Mutating a minibinder against a short-chain dehydrogenase/reductase

The target was a short-chain dehydrogenase/reductase from Pentapetalae.

Target sequence: MWWFERNDLSGFSASSTAEQVTEGIDGSGLTAIVTGASSGIGFETARVLALRGVHVVMAVRNIAAGNEVQGTIIKENPCAKVNAMELDLSSIASVRKFATEFNSSGLPLNILM

Starting binder: MSELELLADEAGADMAIALMPDDNGGINYRIKVRDKKLSPEQKELMKRIAKHYVEEYAPDNKELVERVKKEIDEL

Here is the predicted structure of the unmutated complex.
């Protein structure tokens, strides 16, 4: 059982992008909360979900950084439905405030990451 | 971990996937699925992004990544 490594990375690459793995799927009508969305894998997750039509709430500790990331996403995808909300996962009070504010929006929550 | 579970419960999440580093360079994880009205296509999107997230979160722990991905596939 041999795998090809050079020009075929589709089955072997740990660097497959979220765009490649979600291509062709429509996320319209879904809402997601993504924690840690201002950098790293959280940012990529939020960006790609928004690219697929998901309404993304970016739960970030630094709201200024979150607003900057939102602008970056919208610049690349003007139809993106993405906004930032402050969340401190070390604070139960912050979590409850976040949940109260999210619930007041009337949006469903299909996935939390 | 309990803070993310609280958020999932308070906000009524259909699916919640939480990953945190453990002391050994691996991950602690929770996967929670509630009653949901997701179409097969919507569910597939959620599964694909979640599997990618796990791969990127702990790329060096392939055994754990494969196990978590298998659990995701069975949702």
């Amino acid at each position: 059982m041999w795998w090809f490594e050079r020009n075929d990375l589709s089955g072997f690459s740990a660097s497959s992008t979220a765009e490649q793995v979600t291509e062709g799927i429509d996320g319209s009508g879904l809402t997601a909360i993504v924690t840690g969305a201002s950098s790293g894998i959280g940012f990529e997750t939020a960006r790609v979900l928004a690219l697929r039509g998901v309404h993304v709430v970016m739960a970030v500790r630094n709201i200024a950084a979150g607003n900057e990331v939102q602008g970056t996403i919208i610049k690349e995808n003007p139809c993106a439905k993405v906004n930032a909300m402050e969340l401190d996962l070390s604070s139960i009070a912050s979590v409850r405030k976040f949940a109260t504010e999210f619930n007041s929006s009337g949006l469903p929550l299909n996935i939390l990451m | 971990m309990s803070e993310l579970e609280l958020l999932a419960d308070e906000a009524g999440a259909d699916m919640a996937i939480a990953l945190m580093p453990d002391d050994n360079g691996g991950i602690n994880y929770r996967i929670k699925v509630r009653d949901k009205k997701l179409s097969p296509e919507q569910k597939e999107l959620m599964k694909r992004i979640a599997k990618h997230y796990v791969e990127e979160y702990a790329p060096d722990n392939k055994e754990l990544v494969e196990r978590v991905k298998k659990e995701i596939d069975e949702l």

All structures and binding outcomes here were computed rather than measured, so experiments could disagree.

The first candidate carried Ala50→Met in the binder's second helix, where alanine only grazed target Met113. The mutation increased predicted affinity over the starting design. Methionine reached target Ile111, and binder Ile17 gained contact with target Met113, suggesting that the longer side chain filled out a hydrophobic patch. This became the reference, the best design so far and the base for further mutations.

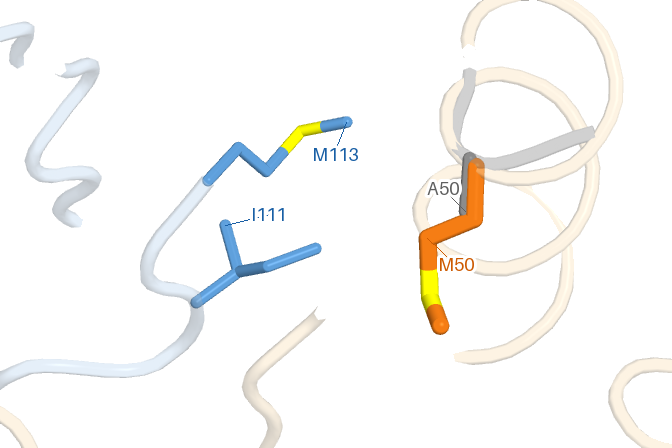
Ala50→Met beside target Ile111 and Met113, with the old side chain gray, the new one orange and target residues blue. Here and below, any dashes link polar atoms that lie close in one sampled model; the text follows the consensus of the predictions, so the two can differ.

Next came Ala11→Val/Gln42→Leu/Tyr57→Lys, spanning both helices, where the old residues touched target Phe102, Leu30 and Ile41, respectively. Predicted binding was weaker than the reference's. Val11 added target Ile33, Ala99 and Leu109, Leu42 added Asn110 and Ile111, and Lys57 stayed on Ile41. However, the binder shifted and its first helix lost contacts elsewhere, which may have outweighed the gains.

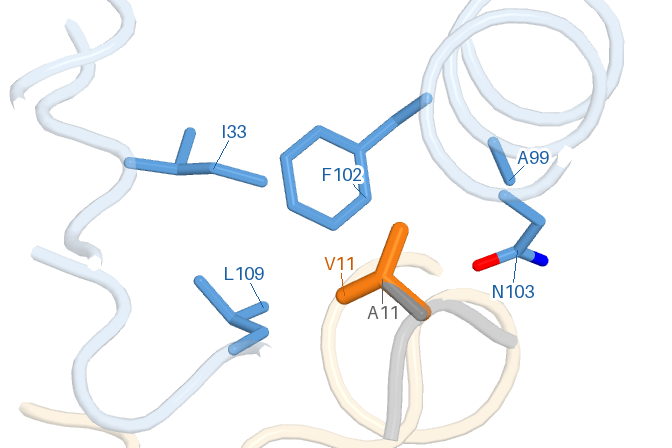
Ala11→Val among target Ile33, Ala99, Phe102 and Leu109.

Lys37→Asn changed a binder loop residue with no lasting target contact. With it introduced, the modelled complex was about as tight as before. Asparagine found no partner either, which probably explained the indifference, and the reference kept Lys37.

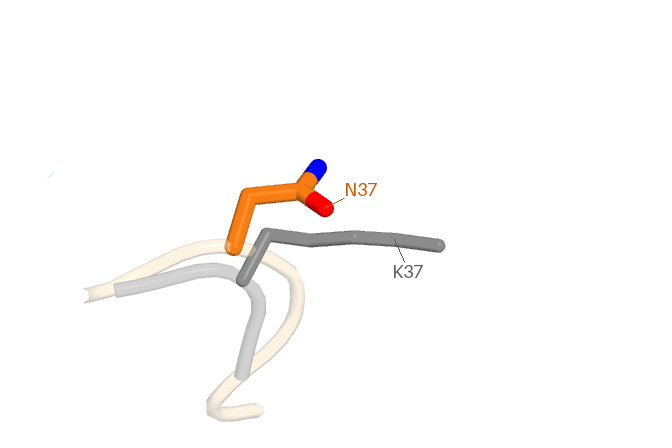
Lys37→Asn, with no target residue near enough to draw.

Leu6→Ile/Ala8→Ile/Glu10→Asn altered the first helix. Leu6 had touched target Val95 and Arg96, Ala8 had brushed target Leu112, and Glu10 had formed a salt bridge with Arg96. When these entered the reference, predicted binding declined. Ile8 settled against Leu112, but neither Ile6 nor Asn10 engaged Arg96. Losing the charge pair was one plausible cost, though it was not tested alone.

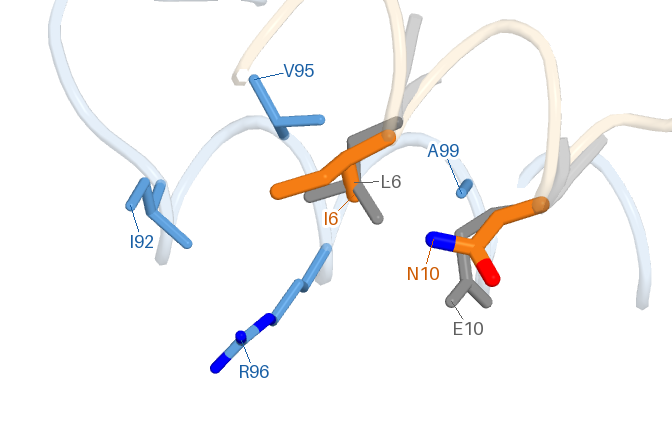
Leu6→Ile/Glu10→Asn near target Ile92, Val95, Arg96 and Ala99.

Ile17→Leu/Leu38→Met/Glu41→Arg/His52→Asn covered the first strand, a loop and the second helix. On the target, Ile17 had touched Met113 and hydrogen-bonded to Leu112, Leu38 had met Asn110, Glu41 had engaged Ile25 and Asp26, and His52 had rested on Thr17 and Ala18. Judged against the reference, the predicted hold was firmer, and all four mutations were kept. Leu17 preserved the backbone bond, Met38 added target Leu30, and Arg41 bonded to the target backbone at Gly24 instead of Asp26. Asn52 kept its neighbors but lost a hydrogen bond. No single mutation could be credited.

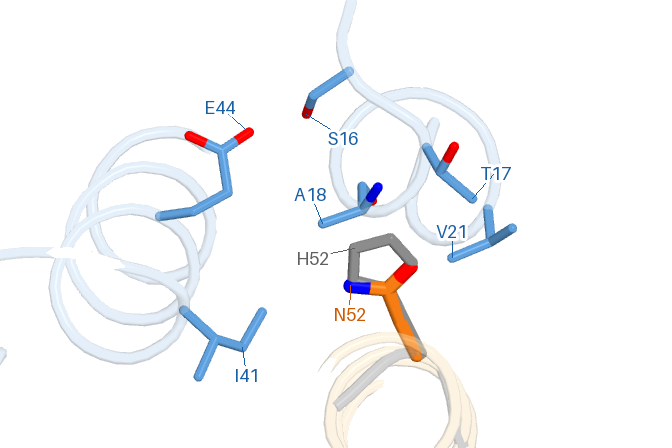
His52→Asn near target Thr17, Ala18 and Val21.

In Ala18→Gly/Met46→Thr, the strand alanine had no regular partner, while the second-helix methionine lay against target Leu30 and Ile111. The pair increased computed affinity and was carried forward. Thr46 kept only Ile111, and Gly18 remained unengaged. Farther away, binder Glu3, Leu4 and Leu6 gained target Ile92, Leu112 and Arg96, respectively, so the smaller residues may have let the first helix seat better, despite some lost contacts.

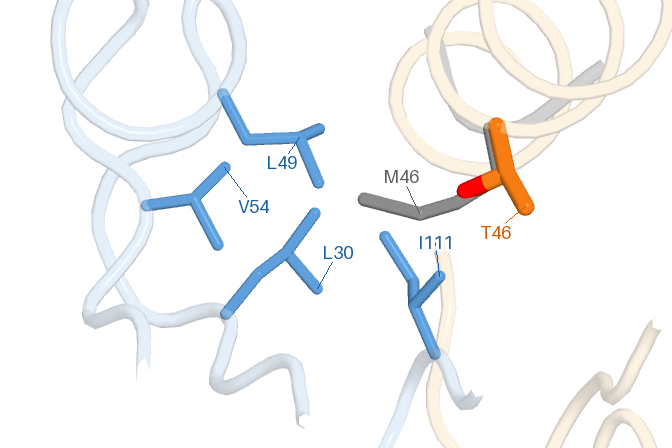
Met46→Thr with target Leu30, Leu49, Val54 and Ile111.

Leu4→Phe replaced a first-helix residue resting on target Leu112. This candidate's predicted binding was stronger, making it the new reference. Phenylalanine had the same partner and no new contacts appeared. Its broad ring perhaps covered that leucine more fully.

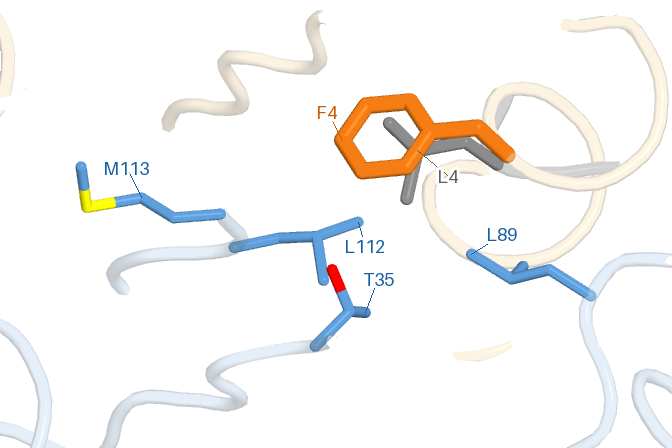
Leu4→Phe with target Thr35, Leu89, Leu112 and Met113.

Leu17→Asp changed a strand residue whose backbone paired with that of target Leu112. The complex was predicted to be far weaker. The pairing vanished, the binder shifted, and its Glu3 left target Leu89, Ile92 and Val95. Aspartate is a poor strand former and is costly to bury, either of which could have undone the pairing.

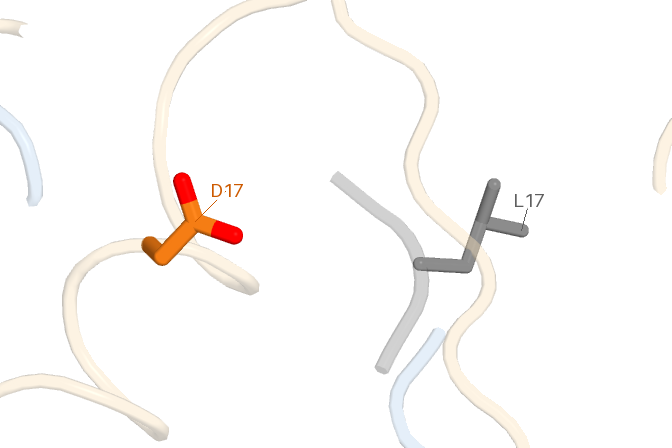
Leu17→Asp, with the old binder laid onto the new pose and no target residue close enough to draw.

Lys32→Ile/Pro59→Ala/Asn61→Tyr involved one second-strand and two loop positions, none in sustained contact with the target. Once they were introduced, predicted binding improved, and the reference took all three. The new residues made no lasting contact either. Binder Tyr57 gained target Ile41, but the contacts otherwise left the improvement unexplained.

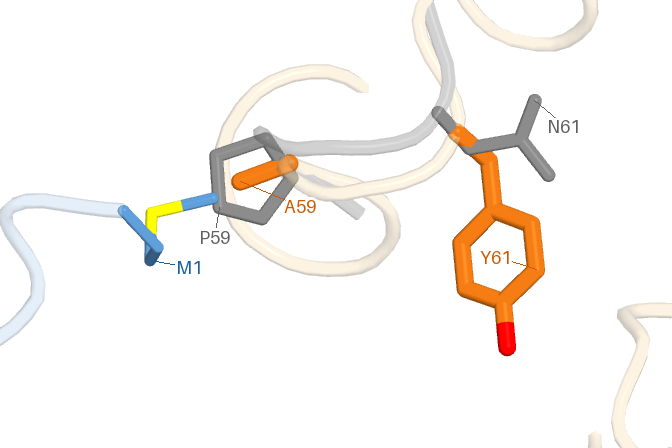
Pro59→Ala/Asn61→Tyr with target Met1.

Met38→Tyr replaced the loop residue lying against target Leu30 and Asn110. The modelled hold was neither clearly firmer nor looser, so Met38 stayed. Tyrosine gave up both contacts, suggesting that they mattered little or were offset, for example by binder Gln42 reaching target Asn110.

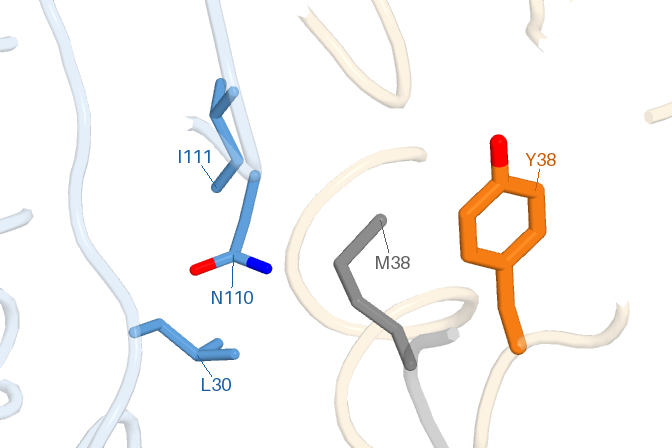
Met38→Tyr near target Leu30, Asn110 and Ile111.

Phe4→Ser/Glu10→Ala/Ala11→Gly/Ala16→Ser altered the first helix and strand. Phe4 and Ala16 had touched target Leu112, Glu10 had made a backbone hydrogen bond to target Asn103, and Ala11 had skimmed the surface around target Phe102. Together the mutations sharply decreased predicted affinity. Ser4 and Gly11 had no stable contacts and Ala10 only faint ones, while Ser16 stayed on Leu112. Lost hydrophobic surface and a helix loosened by glycine were both plausible causes.

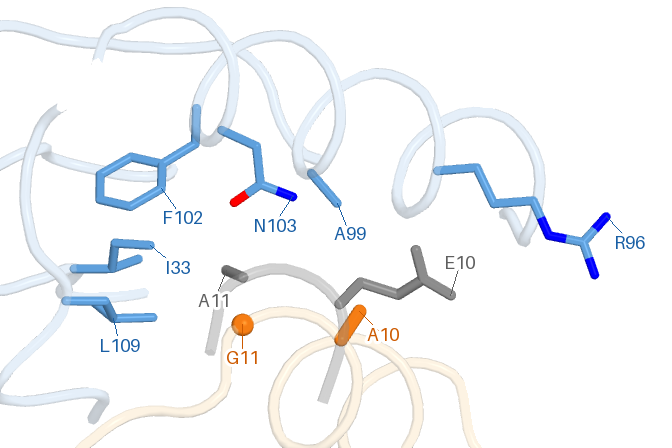
Glu10→Ala/Ala11→Gly near target Arg96, Ala99, Phe102 and Asn103.

In Ala16→Glu/Tyr53→Phe, the strand alanine had faced target Leu112, and the second-helix tyrosine had touched target Ile41, Thr45 and Met113. Computed binding was much weaker than the reference's. Glu16 still met Leu112, while Phe53 lost Thr45. Placing a charge against leucine was a likely penalty, but its effect could not be separated from removing the tyrosine hydroxyl.

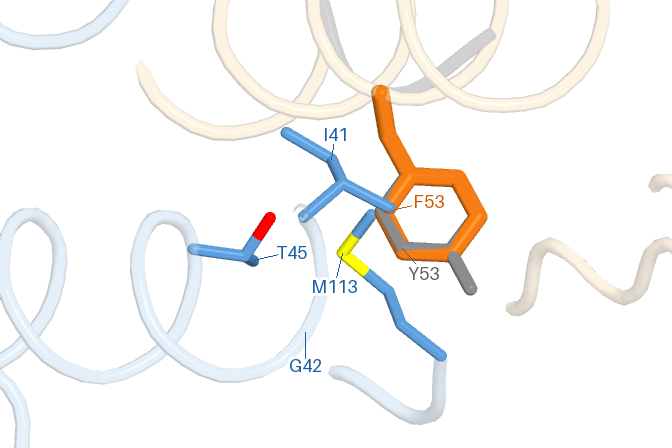
Tyr53→Phe with target Ile41, Gly42, Thr45 and Met113.

Leu17→Tyr/Arg41→Leu changed the strand residue paired with target Leu112 and the helix residue leaning on target Ile25. With both introduced, the modelled complex was far weaker. Tyr17 kept the backbone bond and reached target Met113, but binder Met50 lost that same partner, and Leu41 scarcely met Ile25. The ring may have crowded Met50 aside, although losing the arginine could also have mattered.

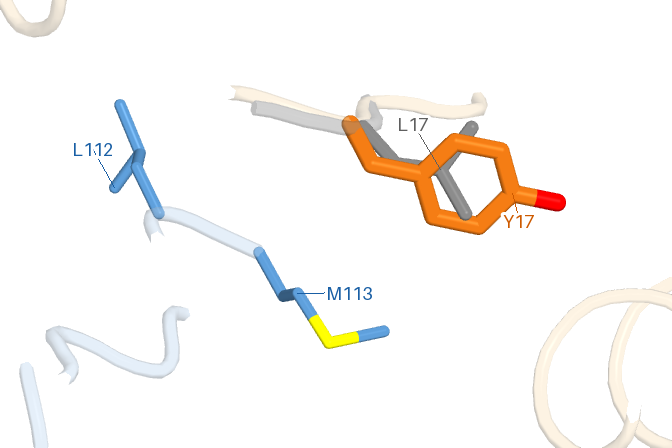
Leu17→Tyr beside target Leu112 and Met113.

Ala11→Ile changed the first-helix alanine that lightly brushed target Ile33, Ala99, Phe102, Asn103 and Leu109. When it entered the reference, predicted binding declined. Isoleucine pressed against target Ala99, Phe102, Leu109 and Leu112, but binder Glu3 lost target Val95 and binder Ala13 lost Leu112. Its bulk seemingly bought local contacts at the expense of the surrounding fit.

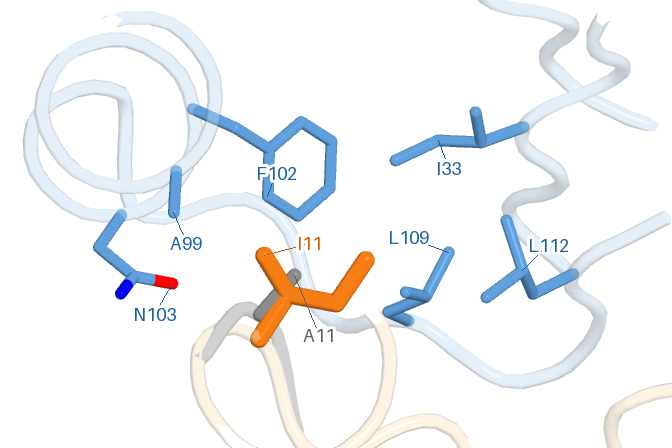
Ala11→Ile among target Ala99, Phe102, Leu109 and Leu112.

Met38→Val returned to the loop contact with target Leu30 and Asn110. Against the reference, the predicted hold was about equally firm, and methionine was retained. Like tyrosine, valine kept neither partner, supporting the inference that these contacts were dispensable.

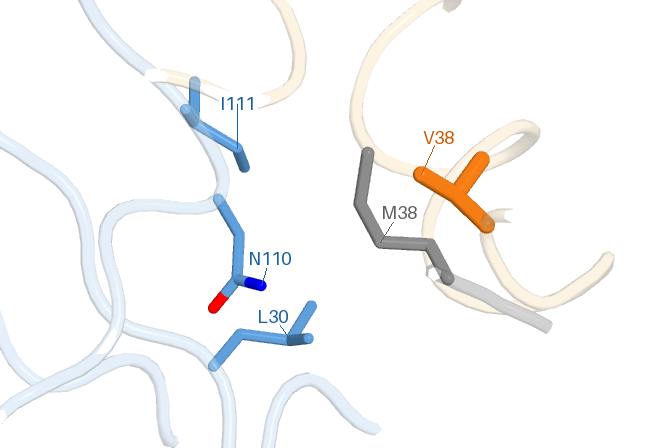
Met38→Val near target Leu30, Asn110 and Ile111.

Ala11→Val/Gly12→Val changed the alanine skimming the patch around target Phe102 and the adjacent loop glycine, which grazed target Leu109. The pair left predicted affinity essentially unaltered and was not kept. Val11 engaged target Ile33, Ala99, Phe102 and Leu109, while Val12 remained peripheral. Valine seemed tolerable in this setting, but the extra contacts again brought no net benefit.

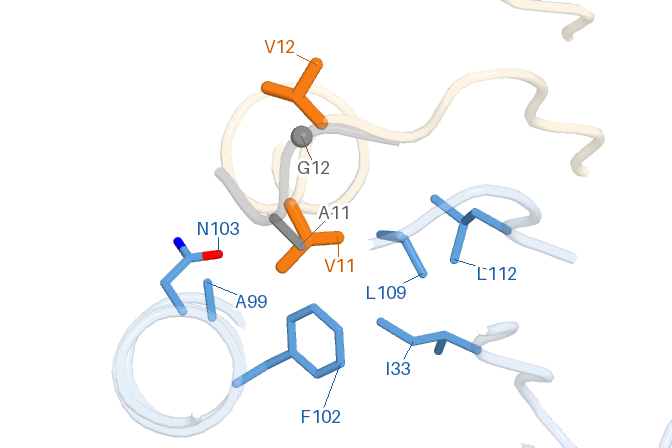
Ala11→Val/Gly12→Val with target Ile33, Ala99, Phe102 and Leu109.

The best design overall carried Leu4→Phe/Ile17→Leu/Ala18→Gly/Lys32→Ile/Leu38→Met/Glu41→Arg/Met46→Thr/Ala50→Met/His52→Asn/Pro59→Ala/Asn61→Tyr. It was predicted to bind far better than the start, with a confidently modelled interface.

Final binder: MSEFELLADEAGADMALGLMPDDNGGINYRIIVRDKKMSPRQKELTKRIMKNYVEEYAADYKELVERVKKEIDEL

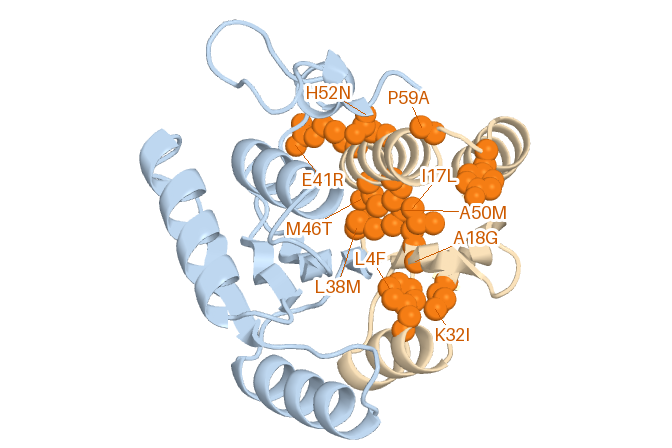
The final complex, with the target pale blue, the binder pale orange and side chains that differ from the start as orange spheres.

For this target, the predictions favored a binder whose residues 14 to 17 paired backbone to backbone with target Leu109, Asn110 and Leu112, supported by two helices. The strand did best with small, nonpolar Ala16 and aliphatic Leu17. In the first helix, aromatic Phe4 covered target Leu112, while Leu6 and Leu7 met the patch around target Val95. In the second, hydrophobic Leu45 and Ile49 lay around target Thr22, long nonpolar Met50 met target Met113, and Tyr53 spanned target Ile41, Thr45 and Met113.

The predictions tolerated the substitutions tried alone at binder positions 37 and 38, but disfavored isoleucine at 11, where alanine sufficed, and especially aspartate at 17. They also went strongly against combinations that trimmed the first helix's side chains or included Glu16 or Tyr17. Overall, they favored added bulk only where the strand pairing and the seating of both helices survived.